The target is a DUF4348 domain-containing protein from Cytophagales.

Target sequence: MKNLYQWSILCLIAALLAGCAKNITTSRTSEVFEEFYDRFHADERFQLDRVKFPLSGEYEGPEGSQPWVKSAWEPHKQKVTEISDPQYITDIVKTEGEVIEKVQEDGGGFYSERRFQLIDGKWYLVFYDTVNL

Starting minibinder sequence: MIEVILKYKNRRVSFMLPVKDFKVIEVIQDGDSFILIDEDGKEIEVKVEGDPEKSRYVRVEYKIDGEWKNAIAKFEDD

The predicted pose of the binder on its target:
């Protein structure tokens, strides 16, 4: 019976794929943003792998604007959610696949914006503006 | 905190205004100066200064309780 060989092979392949999908966790279809966010700020190698280069946005400072360059990347260590200085105003908007963070210095010339997007089940930094005027 | 969007130099410019219970119903513009008016007739003066050809960000001044404060505003894409 030729069909028996084909069923055995197909069942093995299907069982492996189904087993991987079922045995992982009930919540493993996409990364949870908060877990990504913790690791992003704690692990510089992980962070660099999760910045989508070429990164949209730029640094604007006293000498003009500069693009972000991977080889000169400065690690982000401060969570916007943990900024406690009352001179900084924060705004965070979360949607299903995007988180936008804005930081504004009250009465000063600092502004920062980061945008994170969920791409193929993983979160990435896809936009970063920093302004110092 | 409210997001304010103004028409400046034929572009939209946006910034975050740190006020509570201020619902803009009218904006009066004279050149680089704006008056934001809420539903109770309260007014906030705003001044914008910048050049969209030099930067997508500009300095904004707004007046709260008789004091001028600064913010950074962003020119929006068309």

All structures and binding effects here are computational predictions, not experimental measurements.

Following N70S, the binder is predicted to hold the target about as tightly as the starting design. Binder N70, in strand 7, forms a backbone-to-backbone hydrogen bond with target G107. Serine keeps this and adds hydrogen bonds to the backbone of target G107 and G108, to no evident benefit. The starting design remains the incumbent, the design on which each new mutant is built.

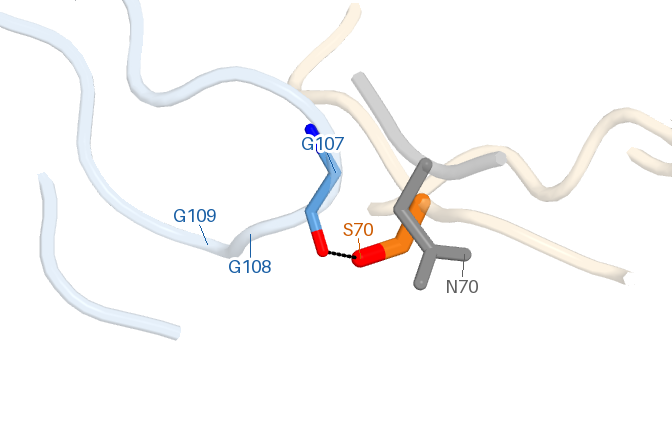
N70S beside target G107, G108 and G109, with the old side chain gray, the new one orange and target residues blue. Dashes in these pictures mark polar contacts in a single prediction; the text goes by what most predictions agree on, which may be fewer bonds.

Relative to the incumbent, R59T+A71Q+I72N is expected to bind worse. In the incumbent, R59 hydrogen-bonds to the backbone of target L133, A71 grazes target Q104 and G108, and I72 rests against target G109, Y111 and L133. The mutant cannot be placed reliably. A polar asparagine may suit that nonpolar patch poorly, but the three changes cannot be separated.

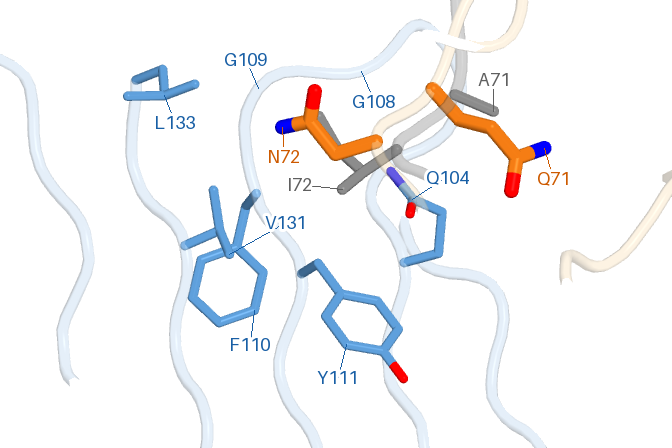
I72N and A71Q near target Q104, G108, G109, Y111 and L133.

For this binder, N70Y is predicted to be binding-neutral. Tyrosine lies against target G108 and G109, while the backbone hydrogen bond shifts from target G107 to G108. The trade appears even, and N70 stays.

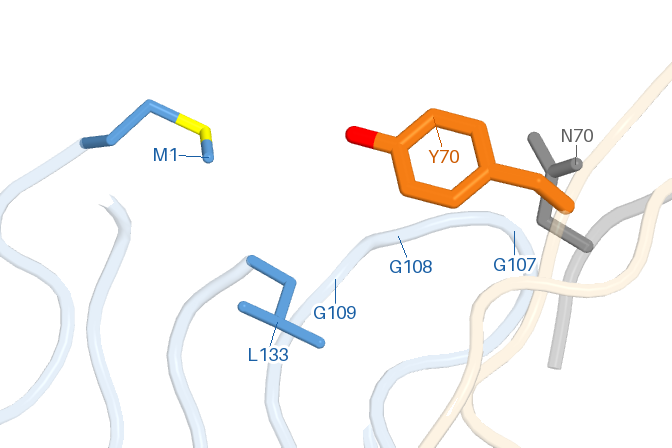
N70Y with target G107, G108, G109 and L133.

The prediction for R56K is essentially unaltered binding. Binder R56, in a loop, forms a salt bridge with target D129. Lysine preserves it and also reaches target E58, suggesting that either positive side chain will serve. The change is not kept.

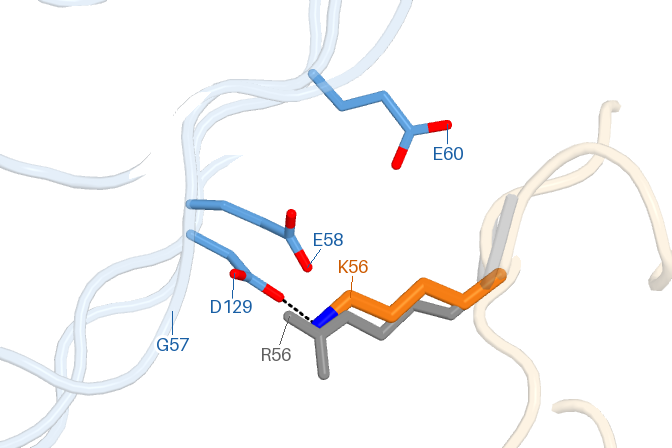
R56K with target E58, E60 and D129.

Due to E3D+R56V+I72G, the modelled interaction is undermined. Binder E3 has no stable partner, but valine cannot replace the salt bridge to target D129, and glycine removes the side chain that meets target Y111 and L133. Either loss could matter, and no dependable complex emerges to distinguish them.

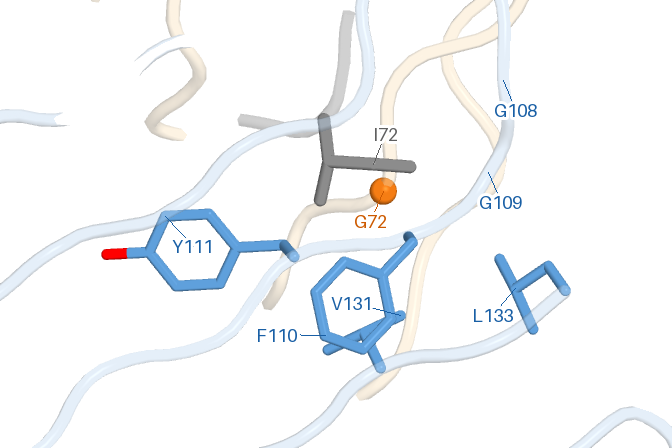
I72G facing target G109, Y111, V131 and L133.

N70K renders the binder more potent in predicted binding. Lysine makes backbone hydrogen bonds with both target G107 and G108, and also leans on the latter. Serine offers those bonds without the packing, and tyrosine packs but gives up target G107, so the combination may be what helps. This mutant becomes the incumbent.

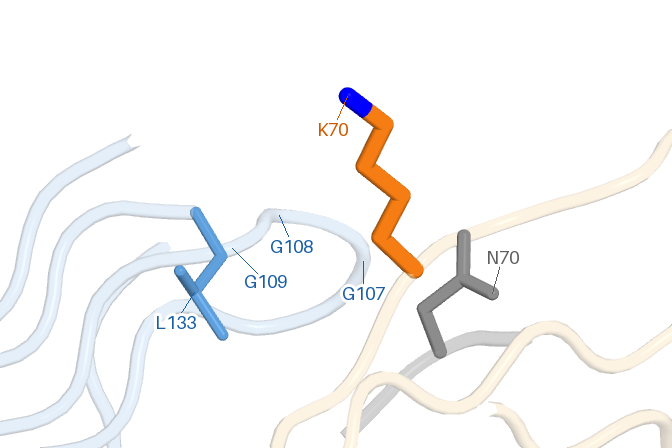
N70K beside target G107, G108 and G109.

Following M16S+S55Y+Y57N, the binder is predicted to bind far less tightly. In the incumbent, M16 has a backbone hydrogen bond with target Q104, and S55 hydrogen-bonds to target E60. Binder Y57, in strand 6, nestles against target Y111, D129 and V131 and hydrogen-bonds to the aspartate. Losing that ring is a plausible cause, but it is not isolated here, and the mutant has no trustworthy placement.

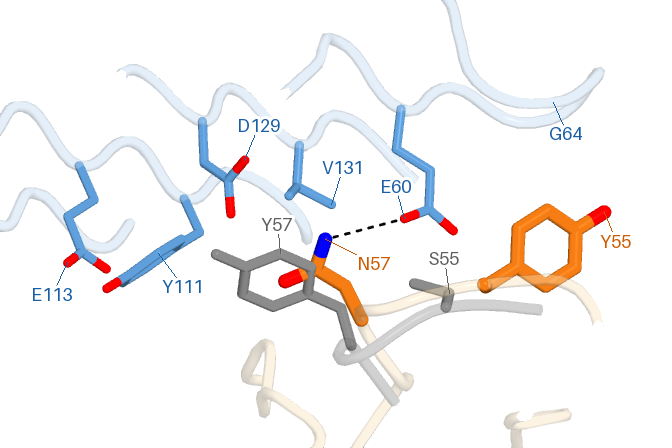
Y57N and S55Y near target E60, Y111, D129 and V131.

Relative to the incumbent, E3N is expected to bind about the same. Binder E3, in strand 1, makes no lasting contact, and asparagine only brushes target D91. Elsewhere, binder M16 gains packing against target Q104, while binder I72 loses touch with target V131. The incumbent stands.

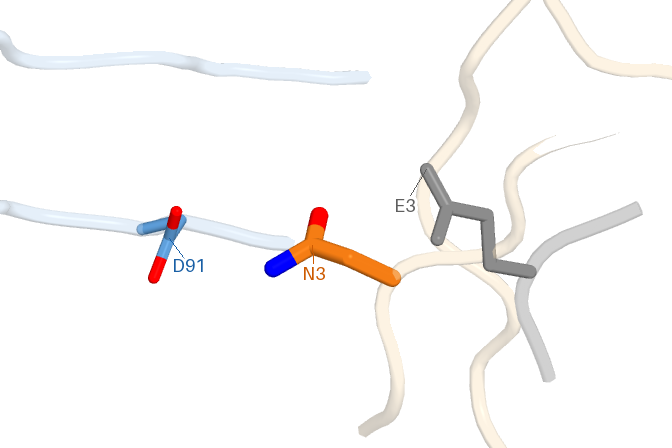
E3N with target D91.

For this binder, R56F hinders predicted binding. Phenylalanine has no charge to pair with target D129, and the mutant's position on the target is uncertain. Together with the neutral lysine result, this suggests that positive charge matters at binder position 56.

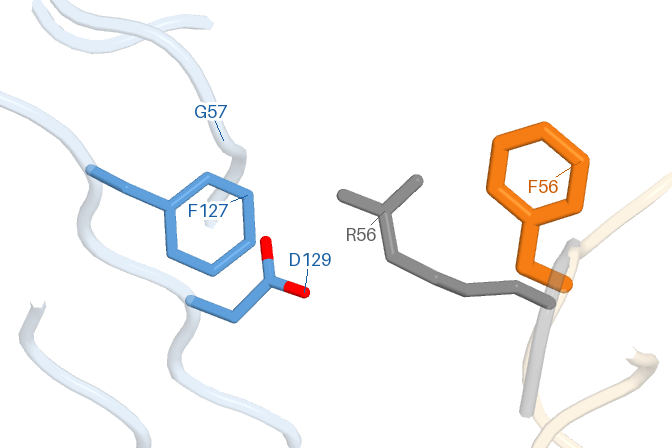
R56F near target G57, F127 and D129.

The prediction for I72M is severely impaired binding. In the incumbent, I72 extends from strand 7 onto target G109, Y111, V131 and L133. Methionine is also nonpolar, yet yields no convincing complex. The patch seems to need the compact, branched shape of isoleucine, which a longer, flexible chain does not reproduce.

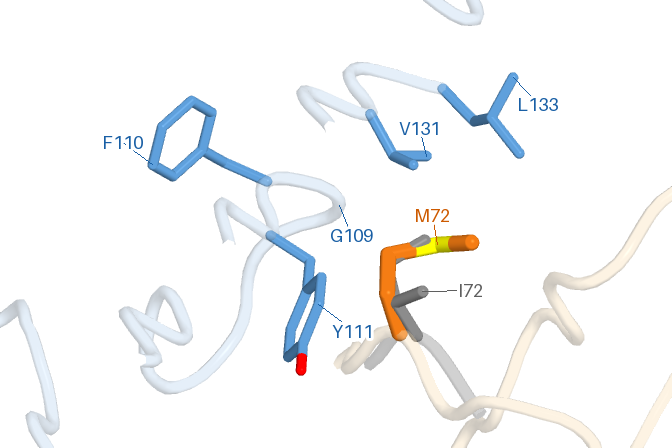
I72M facing target G109, Y111, V131 and L133.

With R59I, the modelled interaction is essentially undisturbed. Binder R59, in strand 6, now lies against target L133, whereas isoleucine finds no steady partner. Arginine's contact therefore seems to contribute little. The change is not carried forward.

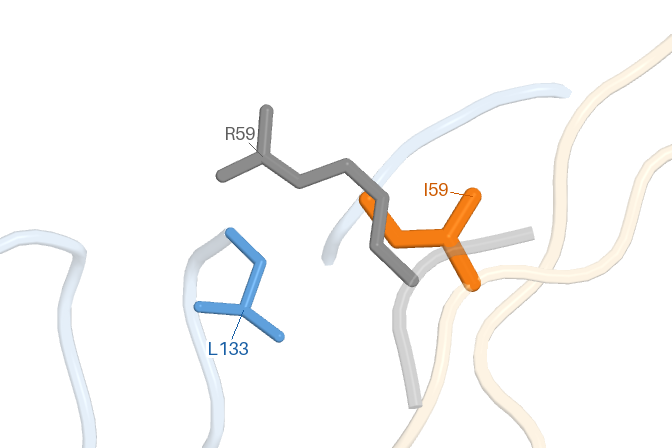
R59I with target L133.

Y57H renders the binder less potent in predicted binding. The mutant gives no reliable bound structure, but histidine is smaller and more polar than tyrosine. It may be unable to cover target Y111 and V131 while also reaching target D129 for a hydrogen bond.

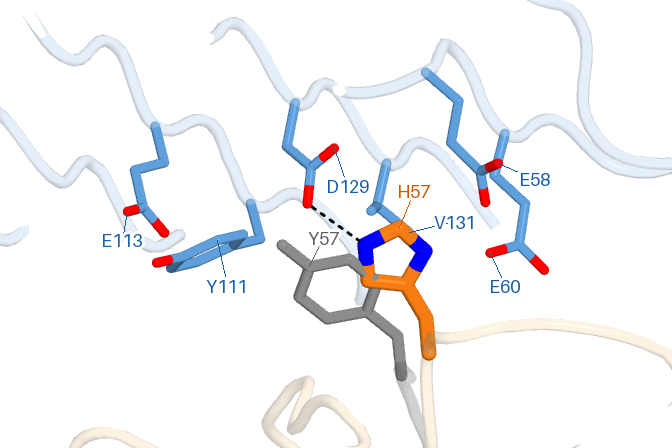
Y57H near target Y111, D129 and V131.

Following V24L+I35V+R59W, the binder is predicted to bind far more tightly. Binder positions 24, in a loop, and 35, in strand 4, have no persistent target contact before or after. Tryptophan keeps arginine's contact with target L133 and spreads onto target G108 and G109, whose lack of side chains leaves backbone open to a flat ring.

Elsewhere, binder M16 gains packing against target I89 and Q104, binder K69 gains a salt bridge with target D106, and binder K70 stops leaning on target G108. Tryptophan offers the most direct explanation, but the other changes may contribute through the binder's fold. All three pass into the new incumbent.

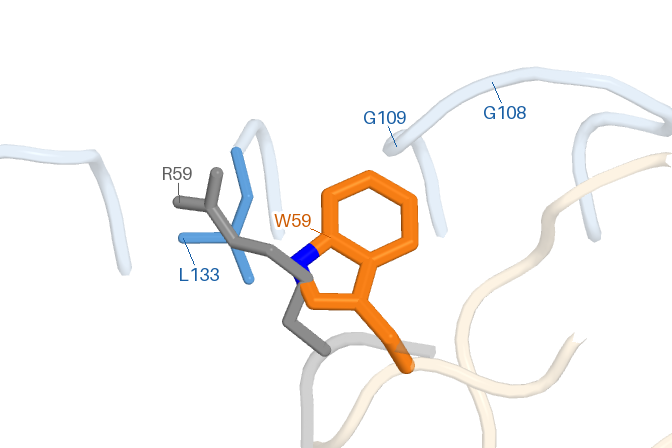
R59W with target G108, G109 and L133.

Relative to this incumbent, E3N is expected to bind better. Binder E3 now forms a salt bridge with target K102, which asparagine exchanges for a hydrogen bond to target D91. A neutral amide may sit more comfortably than glutamate near that acid. The same change was neutral earlier, when it only brushed the aspartate, so a change's value can depend on its background. This mutant becomes the incumbent.

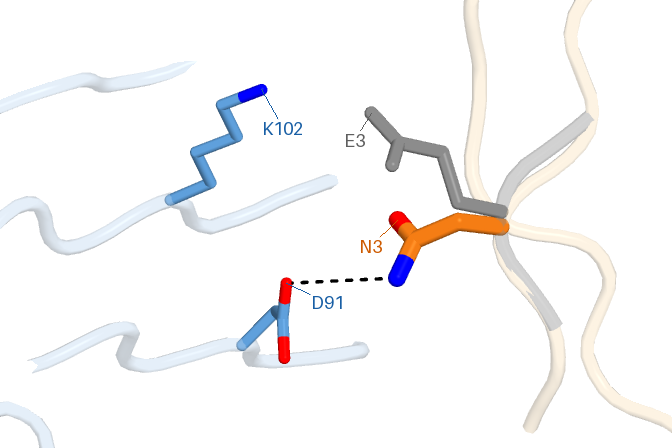
E3N with target D91 and K102.

For this binder, M1W+S55K+K69N hinders predicted binding. Tryptophan covers target I89 and D91, as methionine does. However, binder position 55 loses its hydrogen bond to target E60, and position 69 trades packing and a salt bridge with target D106 for a hydrogen bond. Binder N3 also lets go of target D91. New contacts, from binder R56 to target E58 and binder K70 to target G107, apparently do not compensate, though no single change can be blamed.

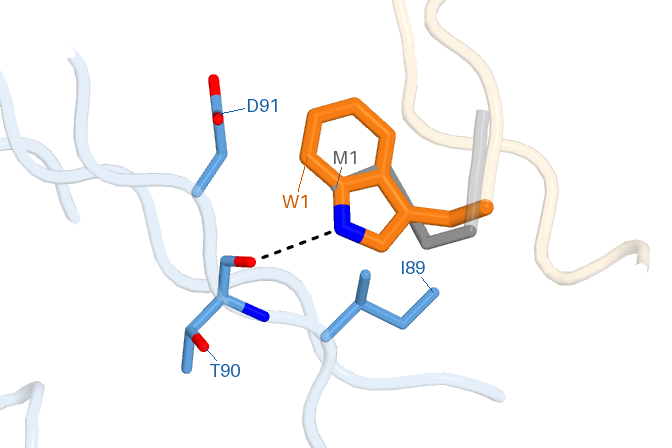
M1W near target I89, T90 and D91.

The prediction for W59E is impaired binding. Glutamate keeps none of the ring's contacts with target G108, G109 and L133, and binder I72 slips away from target V131. This single change supports the inference that tryptophan itself contributes to the interface.

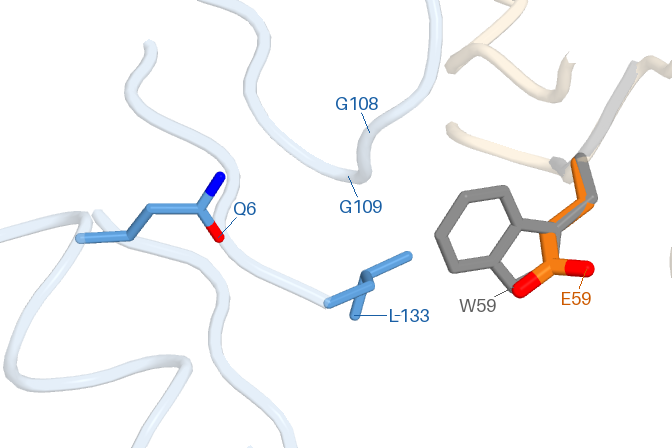
W59E with target G108, G109 and L133.

Due to M16L, the modelled interaction is undermined. Binder M16, in strand 2, stretches across target I89, D91, K102, V103 and Q104. Leucine retains the backbone hydrogen bond with target Q104 but no longer reaches target K102 or V103, and binder N3 loses its bond to target D91. In contrast to binder position 72, this site seems to prefer a long, unbranched side chain.

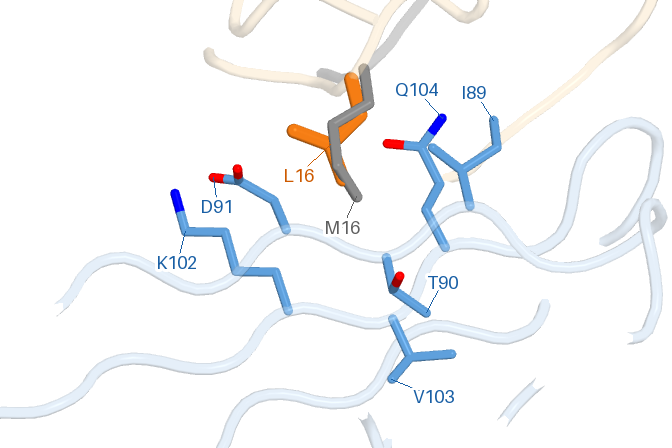
M16L facing target I89, D91, K102, V103 and Q104.

N3Y+M16R+A71Y renders the binder far less potent in predicted binding. Binder Y3 only skims target D91. Binder R16 forms a salt bridge with that aspartate but gives up methionine's other contacts, including the backbone hydrogen bond. Binder Y71 reaches beyond alanine's partner, target Q104, to target I89 and D106.

Contacts shift elsewhere too: binder I72 gains a backbone hydrogen bond with target Q104 but leaves target V131, and binder W59 leaves target L133. The added bulk may reseat the binder, though the changes cannot be judged individually. The incumbent stands.

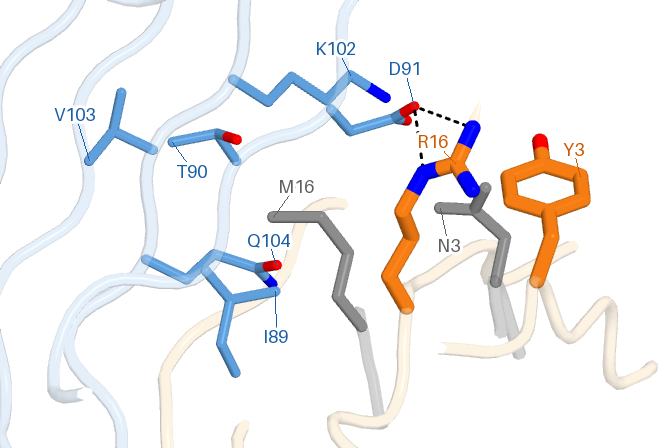
M16R and N3Y near target I89, D91, K102 and Q104.

The best design overall carries E3N+V24L+I35V+R59W+N70K. It has a confidently modelled interface and is predicted to bind far better than the starting design.

Final sequence: MINVILKYKNRRVSFMLPVKDFKLIEVIQDGDSFVLIDEDGKEIEVKVEGDPEKSRYVWVEYKIDGEWKKAIAKFEDD

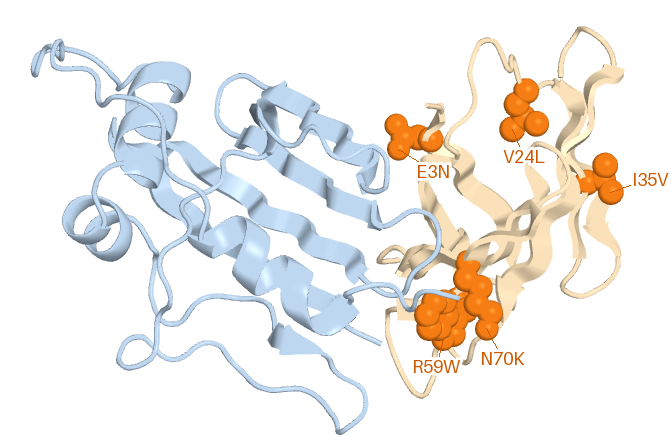
The whole final complex, with the target pale blue, the binder pale orange and side chains that differ from the start as orange spheres.

Against this target, the predictions favor closely fitted nonpolar and aromatic side chains. Binder position 72 calls for isoleucine against target G109, Y111, V131 and L133, and position 57 for tyrosine, which both packs and hydrogen-bonds to target D129. Tryptophan at 59 covers target G108, G109 and L133, while methionine at 16 spans the target strands bearing I89 and Q104.

Around these, the predictions favor a positive charge at binder position 56 for target D129, lysine at 70 along the target's glycine loop and, in the final background, asparagine at 3 for target D91. Keeping binder S55 and K69 opposite target E60 and D106 looks prudent, though neither is tested alone. The predictions argue against reshaping binder I72, shrinking Y57, making position 56 uncharged or 59 acidic, branching the side chain at 16, or adding bulk at 3, 16 and 71 together.